Reshaping a minibinder against a plant DUF952 protein

The surface covered by this binder combined leucine, valine and phenylalanine side chains with histidines and a scattering of polar and acidic groups. It belonged to a DUF952 domain-containing protein from the Pentapetalae, and the binder was a helical miniprotein of 76 residues.

Target sequence: MSELVYRISTAKEWEELQSNGSSFGGDLDKSSAFIHLSKLDQVRSTLENFFLNSKEELYLLQIDAKKLGDGLVYEIVDGKNSFPHFYGPSRSFVPLPLDAVTKAEKLTLTDGRFSCSLLD

Starting binder: MSQEERNERDRARVERMLRRNPRLRERFRVYYRTFLRAFEAQREAGREPDFLESLFKFLAFANPALYDEIKRALRQ

Predicted structure:
Amino acid sequence: MSELVYRISTAKEWEELQSNGSSFGGDLDKSSAFIHLSKLDQVRSTLENFFLNSKEELYLLQIDAKKLGDGLVYEIVDGKNSFPHFYGPSRSFVPLPLDAVTKAEKLTLTDGRFSCSLLD
Amino acid sequence: MSQEERNERDRARVERMLRRNPRLRERFRVYYRTFLRAFEAQREAGREPDFLESLFKFLAFANPALYDEIKRALRQ
Repeated sequence: MSELVYRISTAKEWEELQSNGSSFGGDLDKSSAFIHLSKLDQVRSTLENFFLNSKEELYLLQIDAKKLGDGLVYEIVDGKNSFPHFYGPSRSFVPLPLDAVTKAEKLTLTDGRFSCSLLD
Repeated sequence: MSQEERNERDRARVERMLRRNPRLRERFRVYYRTFLRAFEAQREAGREPDFLESLFKFLAFANPALYDEIKRALRQ
């Protein structure tokens, strides 16, 4: 079974990814010089804590970790939690490739709770 | 002390720490701005989450190195 990681993407970023074949993400990714990803069990809390004010529609992108190769790094915080981050060679900043995306689903928000079939 | 009063105190503590640490403030600027917008959105939705807990949840997601640096700087 292939390892999966997830991208919480704005509609604009998802359109850019499809149009260009790759995307450098949003302001946070550009400031960090890496693409922020999530494990499945981190997606709901990340959405609820940090994406309730999104002015754009959001998409959850399912990503095949093999397509990210050695660029996918799980970085541990405070000895326990680790989040997947996508880097280029030597910690360079490279865009997330479209060919790594296996599914894309629009997220809907109802009463403060995001949903799509990938989260069920 | 109310959650709102604790949050105001803790926000002031973070901002005082950043004034004392200008290089850290510069590296943190985009992250802090992004965090504050998300925090205020939760309040506008009728929630009053804990400020420091929310900040460190954000940093764990956004930048592990800053998580550690901010945590250490707040202890000083």

Every structure and binding outcome here was predicted by computer, and none was measured.

At the start, the binder's second helix lay against target Leu28, Ser31, Ser32, Asn49, Phe50 and Asn53. Its third helix set Phe61 among target His36, Thr46 and Phe83, and its fourth met target Val77, Asp78 and His85. Each design made replacements in the current lead, the best binder so far, and was compared with it.

The first design put leucine in place of Ala60, in the third helix. I'd call that neutral for predicted binding. Both side chains rested on target Val77, so the extra carbons found no new partner, and alanine stayed.

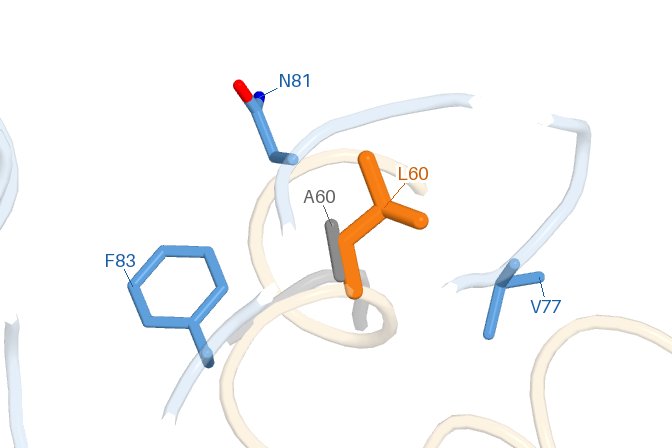
Leucine in place of Ala60 near target Val77, Asn81 and Phe83, with the old side chain gray, the new one orange and target residues blue. These views use one predicted model apiece and draw its polar contacts as dashes; the text goes by what most predictions agree on, which may be fewer bonds.

With leucine in place of Phe61, the binder was expected to hold the target less avidly. Leucine still reached target Thr46 and Phe83 but lost His36, suggesting that it filled this site less well than a flat ring. A new hydrogen bond from binder Gln42 to the backbone of target Glu48 apparently did not compensate.

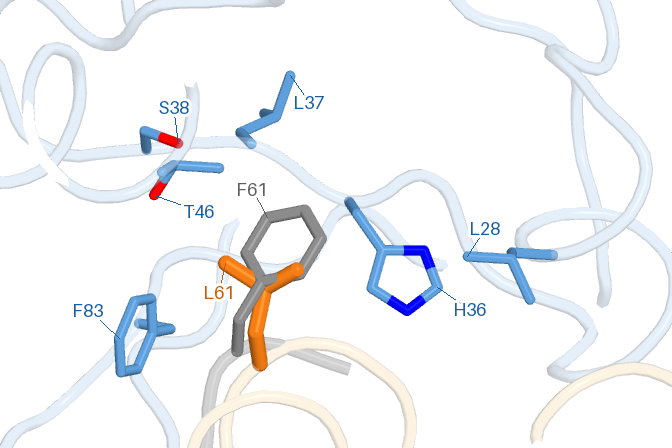
Leucine in place of Phe61, with target His36, Thr46 and Phe83.

Threonine in place of Phe61 was predicted to be severely detrimental to binding. No reliable bound arrangement emerged. A small polar side chain probably could not cover the surface that the ring had occupied.

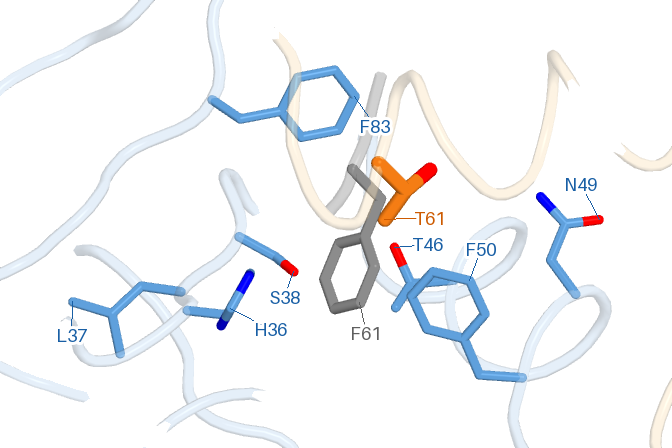
Threonine in place of Phe61, with target His36, Thr46 and Phe83.

Next came tryptophan in place of Ala38, in the second helix, which I'd call a heavy loser for predicted binding. Alanine had sat directly against target Phe50, perhaps leaving no room for a double ring, though the variant's placement was too uncertain to tell.

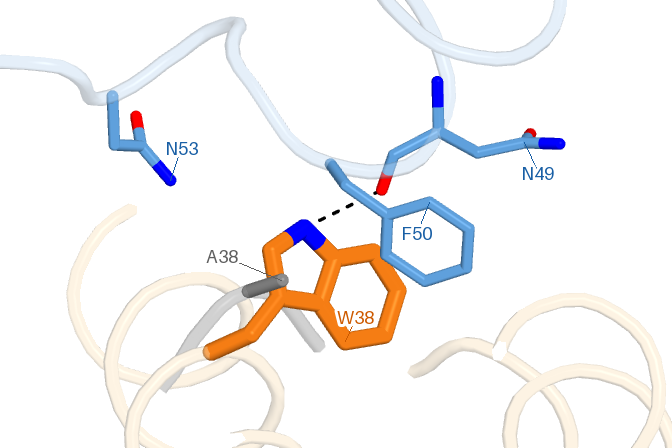
Tryptophan in place of Ala38, with target Asn49, Phe50 and Asn53.

With tyrosine in place of Pro64, in the fourth helix, the modelled binder bound less avidly. Proline had touched target Val77 and His85. Tyrosine kept Val77 and both contacted and hydrogen-bonded to target Glu75, but gave up His85, apparently a poor exchange.

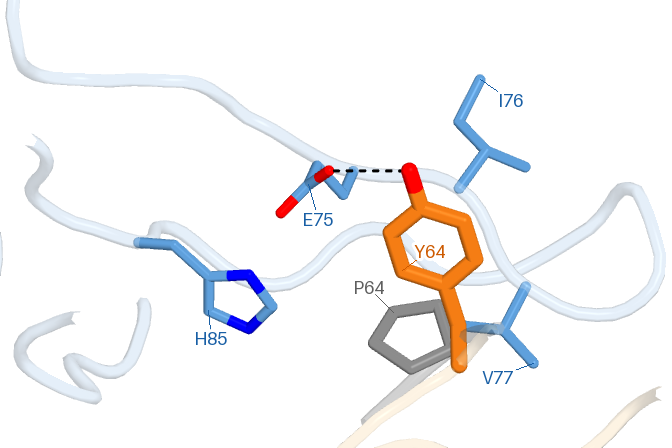
Tyrosine in place of Pro64, with target Glu75, Val77 and His85.

Applied together, leucine in place of Ala60 and isoleucine in place of Lys71 were predicted to harm binding. Lysine's salt bridge to target Asp78 disappeared, as did binder Tyr67's packing and hydrogen bond with that aspartate. Since the leucine alone had been neutral, the likely culprit was isoleucine, which found no lasting partner.

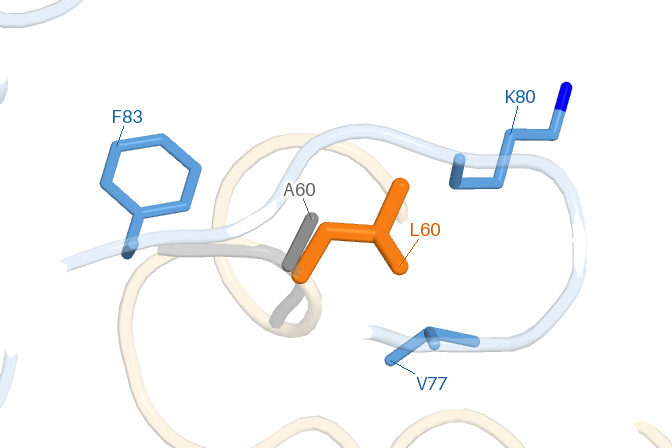
Leucine in place of Ala60, with target Val77, Lys80 and Phe83.

I'd call leucine in place of Ala62 a major loss for computed binding. This third-helix alanine had nestled against target Leu28 while its backbone hydrogen-bonded to target His36. The variant could not be placed with confidence, and such a close approach may have required a small side chain.

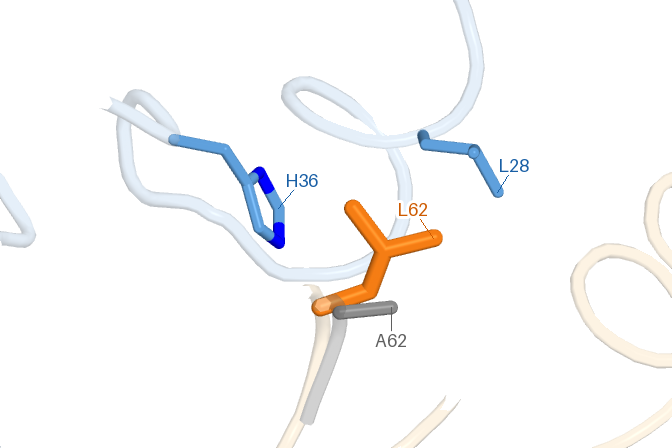
Leucine in place of Ala62, with target Leu28 and His36.

With alanine in place of Lys57 and tryptophan in place of Phe61, the binder was predicted to bind more avidly. Position 57 only grazed the target before and after. Tryptophan kept phenylalanine's partners and added target Leu28, Phe50 and Phe51, plus a backbone hydrogen bond to target His85. Binder Arg47 also gained a hydrogen bond to the backbone of target Glu48. The larger ring plausibly filled the hydrophobic site better, although neither replacement was tested alone. Both were carried into the current lead.

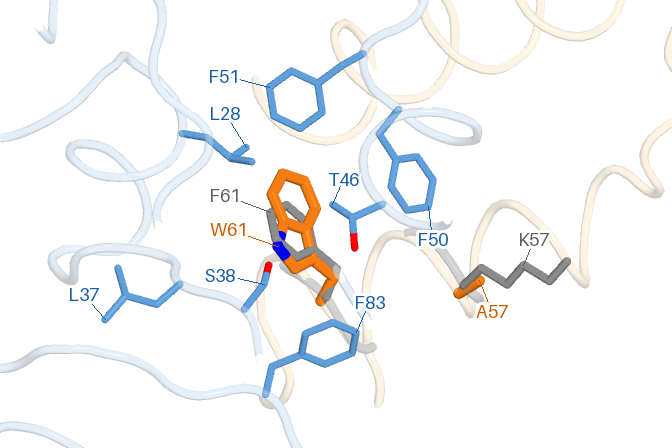
Tryptophan in place of Phe61 and alanine in place of Lys57, with target Leu28, Phe50, Phe51 and Phe83.

Leucine in place of Ala38, combined with glutamate in place of Ala62, was predicted to be highly detrimental to binding. The alanines had lain against target Phe50 and Leu28, respectively, and no trustworthy complex remained. Crowding at either spot, or burial of glutamate's charge, could have been responsible.

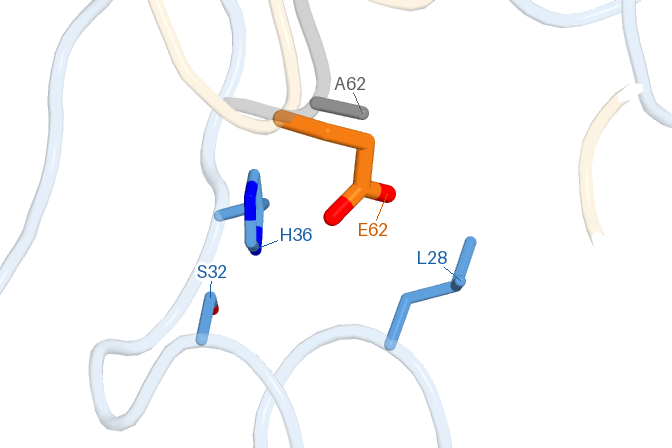
Glutamate in place of Ala62, with target Leu28, Ser32 and His36.

I'd call aspartate in place of Gln42, in the second helix, a loser for predicted binding. Glutamine had leaned on target Asn49 and hydrogen-bonded to its backbone, whereas aspartate bonded to target Asn53. Despite some gains elsewhere, binder Tyr31 lost contacts with target Ser31 and Ser32, and binder Ala38 left target Phe50. A negative charge near target Glu48 may have nudged the helix aside.

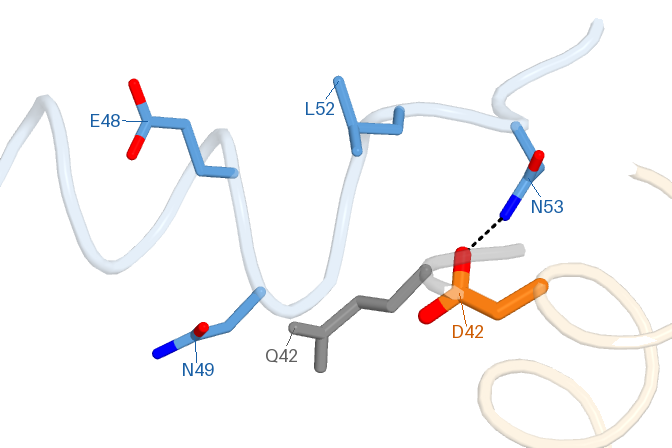
Aspartate in place of Gln42, with target Glu48, Asn49 and Asn53.

With glutamate in place of Arg37, also in the second helix, the binder was expected to bind much as before. Either residue merely brushed target Asn53, which probably explained why reversing the charge mattered little. Arginine stayed.

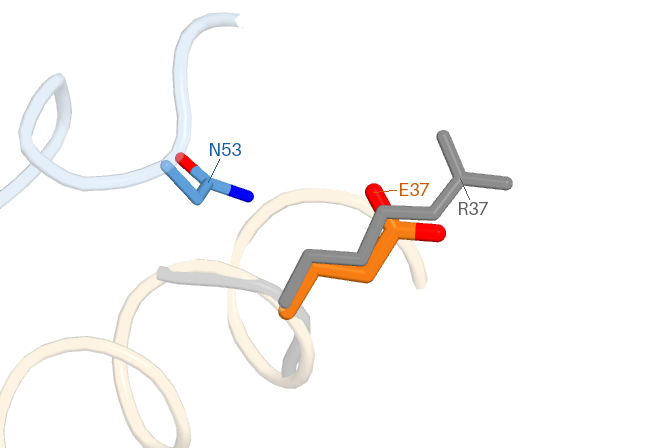
Glutamate in place of Arg37, with target Asn53.

Applied to the current lead, glycine in place of Arg47 and phenylalanine in place of Trp61 were predicted to weaken binding. The loop residue at 47 lost its hydrogen bond to the backbone of target Glu48, the smaller ring lost target Leu28 and Phe51, and binder Gln42 no longer packed against target Asn49. Either replacement could have contributed.

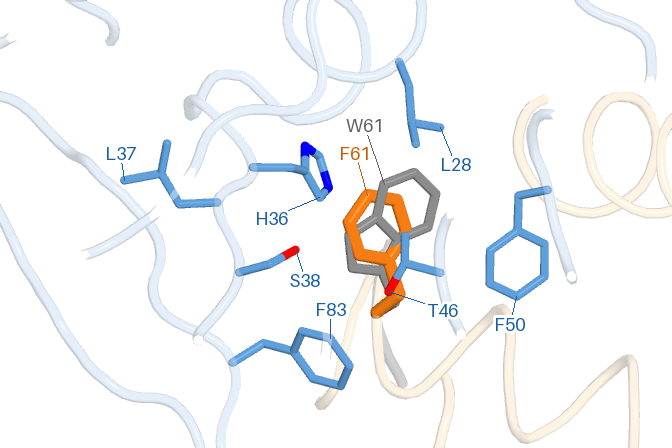
Phenylalanine in place of Trp61, with target Leu28, His36, Phe50 and Phe83.

Histidine in place of Arg47 came next, and I'd call it a loss for modelled binding. Histidine made no stable target contact, and binder Gln42 took over the bond to target Glu48 while losing its packing on target Asn49. Binder Trp61 lost target Phe50, and binder Lys71 its salt bridge, hinting that this loop influenced how the whole binder sat.

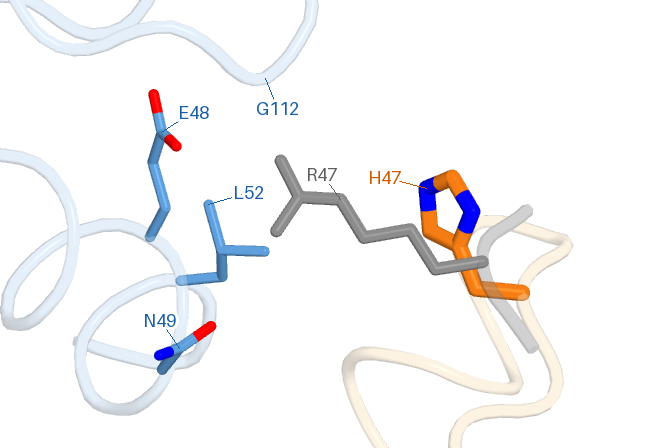
Histidine in place of Arg47, with target Glu48, Asn49 and Leu52.

With leucine in place of Gln42 and isoleucine in place of Trp61, the binder was predicted to bind far less avidly. Its position on the target became uncertain. The pair removed both a hydrogen-bonding amide beside target Asn49 and the broad central ring, so the blame could not be divided.

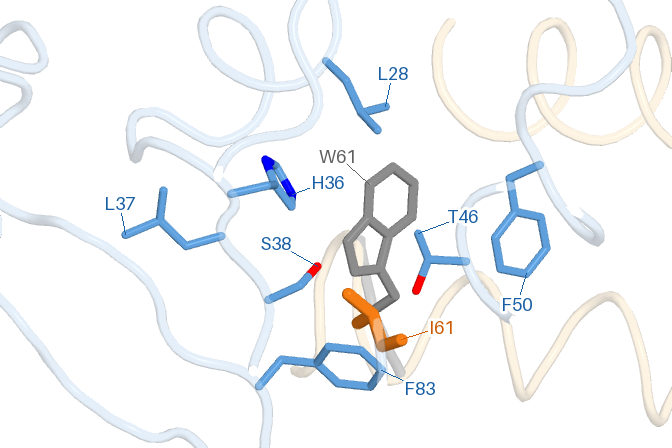
Isoleucine in place of Trp61, laid onto the earlier design's pose, with target His36, Thr46, Phe50 and Phe83.

Tryptophan in place of Pro64 was computed to be strongly detrimental to binding. Like tyrosine, it kept target Val77 and traded His85 for Glu75. Distant contacts from binder Gln42 and Arg47 also went. A bulky ring may have shifted the binder, or proline's rigid backbone may have helped shape the fourth helix.

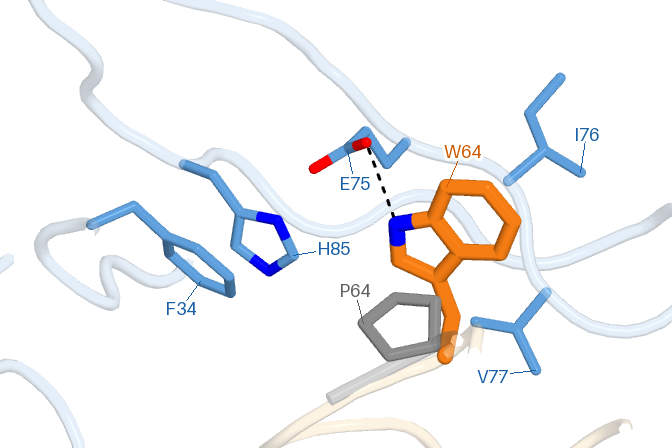
Tryptophan in place of Pro64, with target Glu75, Val77 and His85.

I'd call arginine in place of Gln42 a winner for predicted binding, and it joined the current lead. The contacts did not explain the gain: arginine still lay against target Asn49, but glutamine's hydrogen bond was gone, as was binder Arg47's. Attraction to nearby target Glu48 was one possibility, consistent with aspartate's poorer showing.

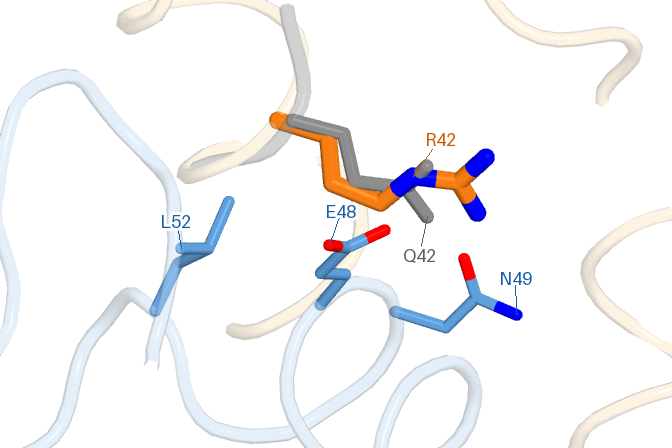
Arginine in place of Gln42, with target Glu48, Asn49 and Leu52.

With phenylalanine in place of Val30, in the second helix, the binder was expected to bind more avidly. Valine had scarcely reached target Ser31, while the ring lay across target Asp27, Leu28 and Ser31, probably burying more of that helix. Binder Arg42 gained a hydrogen bond to target Asn49, and target Leu28 gained contact with binder Ala62 while losing binder Phe58. The replacement was kept.

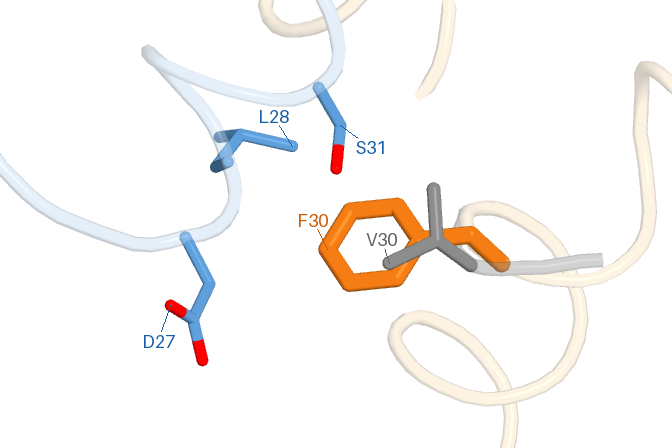
Phenylalanine in place of Val30, with target Asp27, Leu28 and Ser31.

That design was the best overall. It carried Phe30, Arg42, Ala57 and Trp61, and its predicted binding was far better than the starting binder's.

Final binder: MSQEERNERDRARVERMLRRNPRLRERFRFYYRTFLRAFEARREAGREPDFLESLFAFLAWANPALYDEIKRALRQ

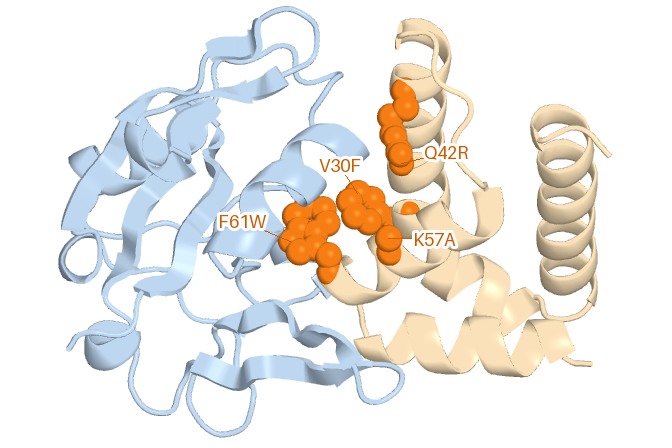
The final complex, with the target pale blue, the binder pale orange and side chains that differ from the start as orange spheres.

The predictions favored a large aromatic at binder position 61, among target Leu28, His36, Thr46, Phe50, Phe51 and Phe83, with tryptophan present in the best designs. They also favored phenylalanine at 30, small alanines at 38 and 62, and proline at 64. Near the target's acidic residues they preferred positive side chains: arginine at 42 and 47 by Glu48, and lysine at 71, which shared Asp78 with binder Tyr67. Binder positions 37 and 60 tolerated the replacements tried. The changes to avoid were a smaller side chain at 61, bulk at 38, 62 or 64, a negative charge at 42, and loss of the positive charge at 47 or 71.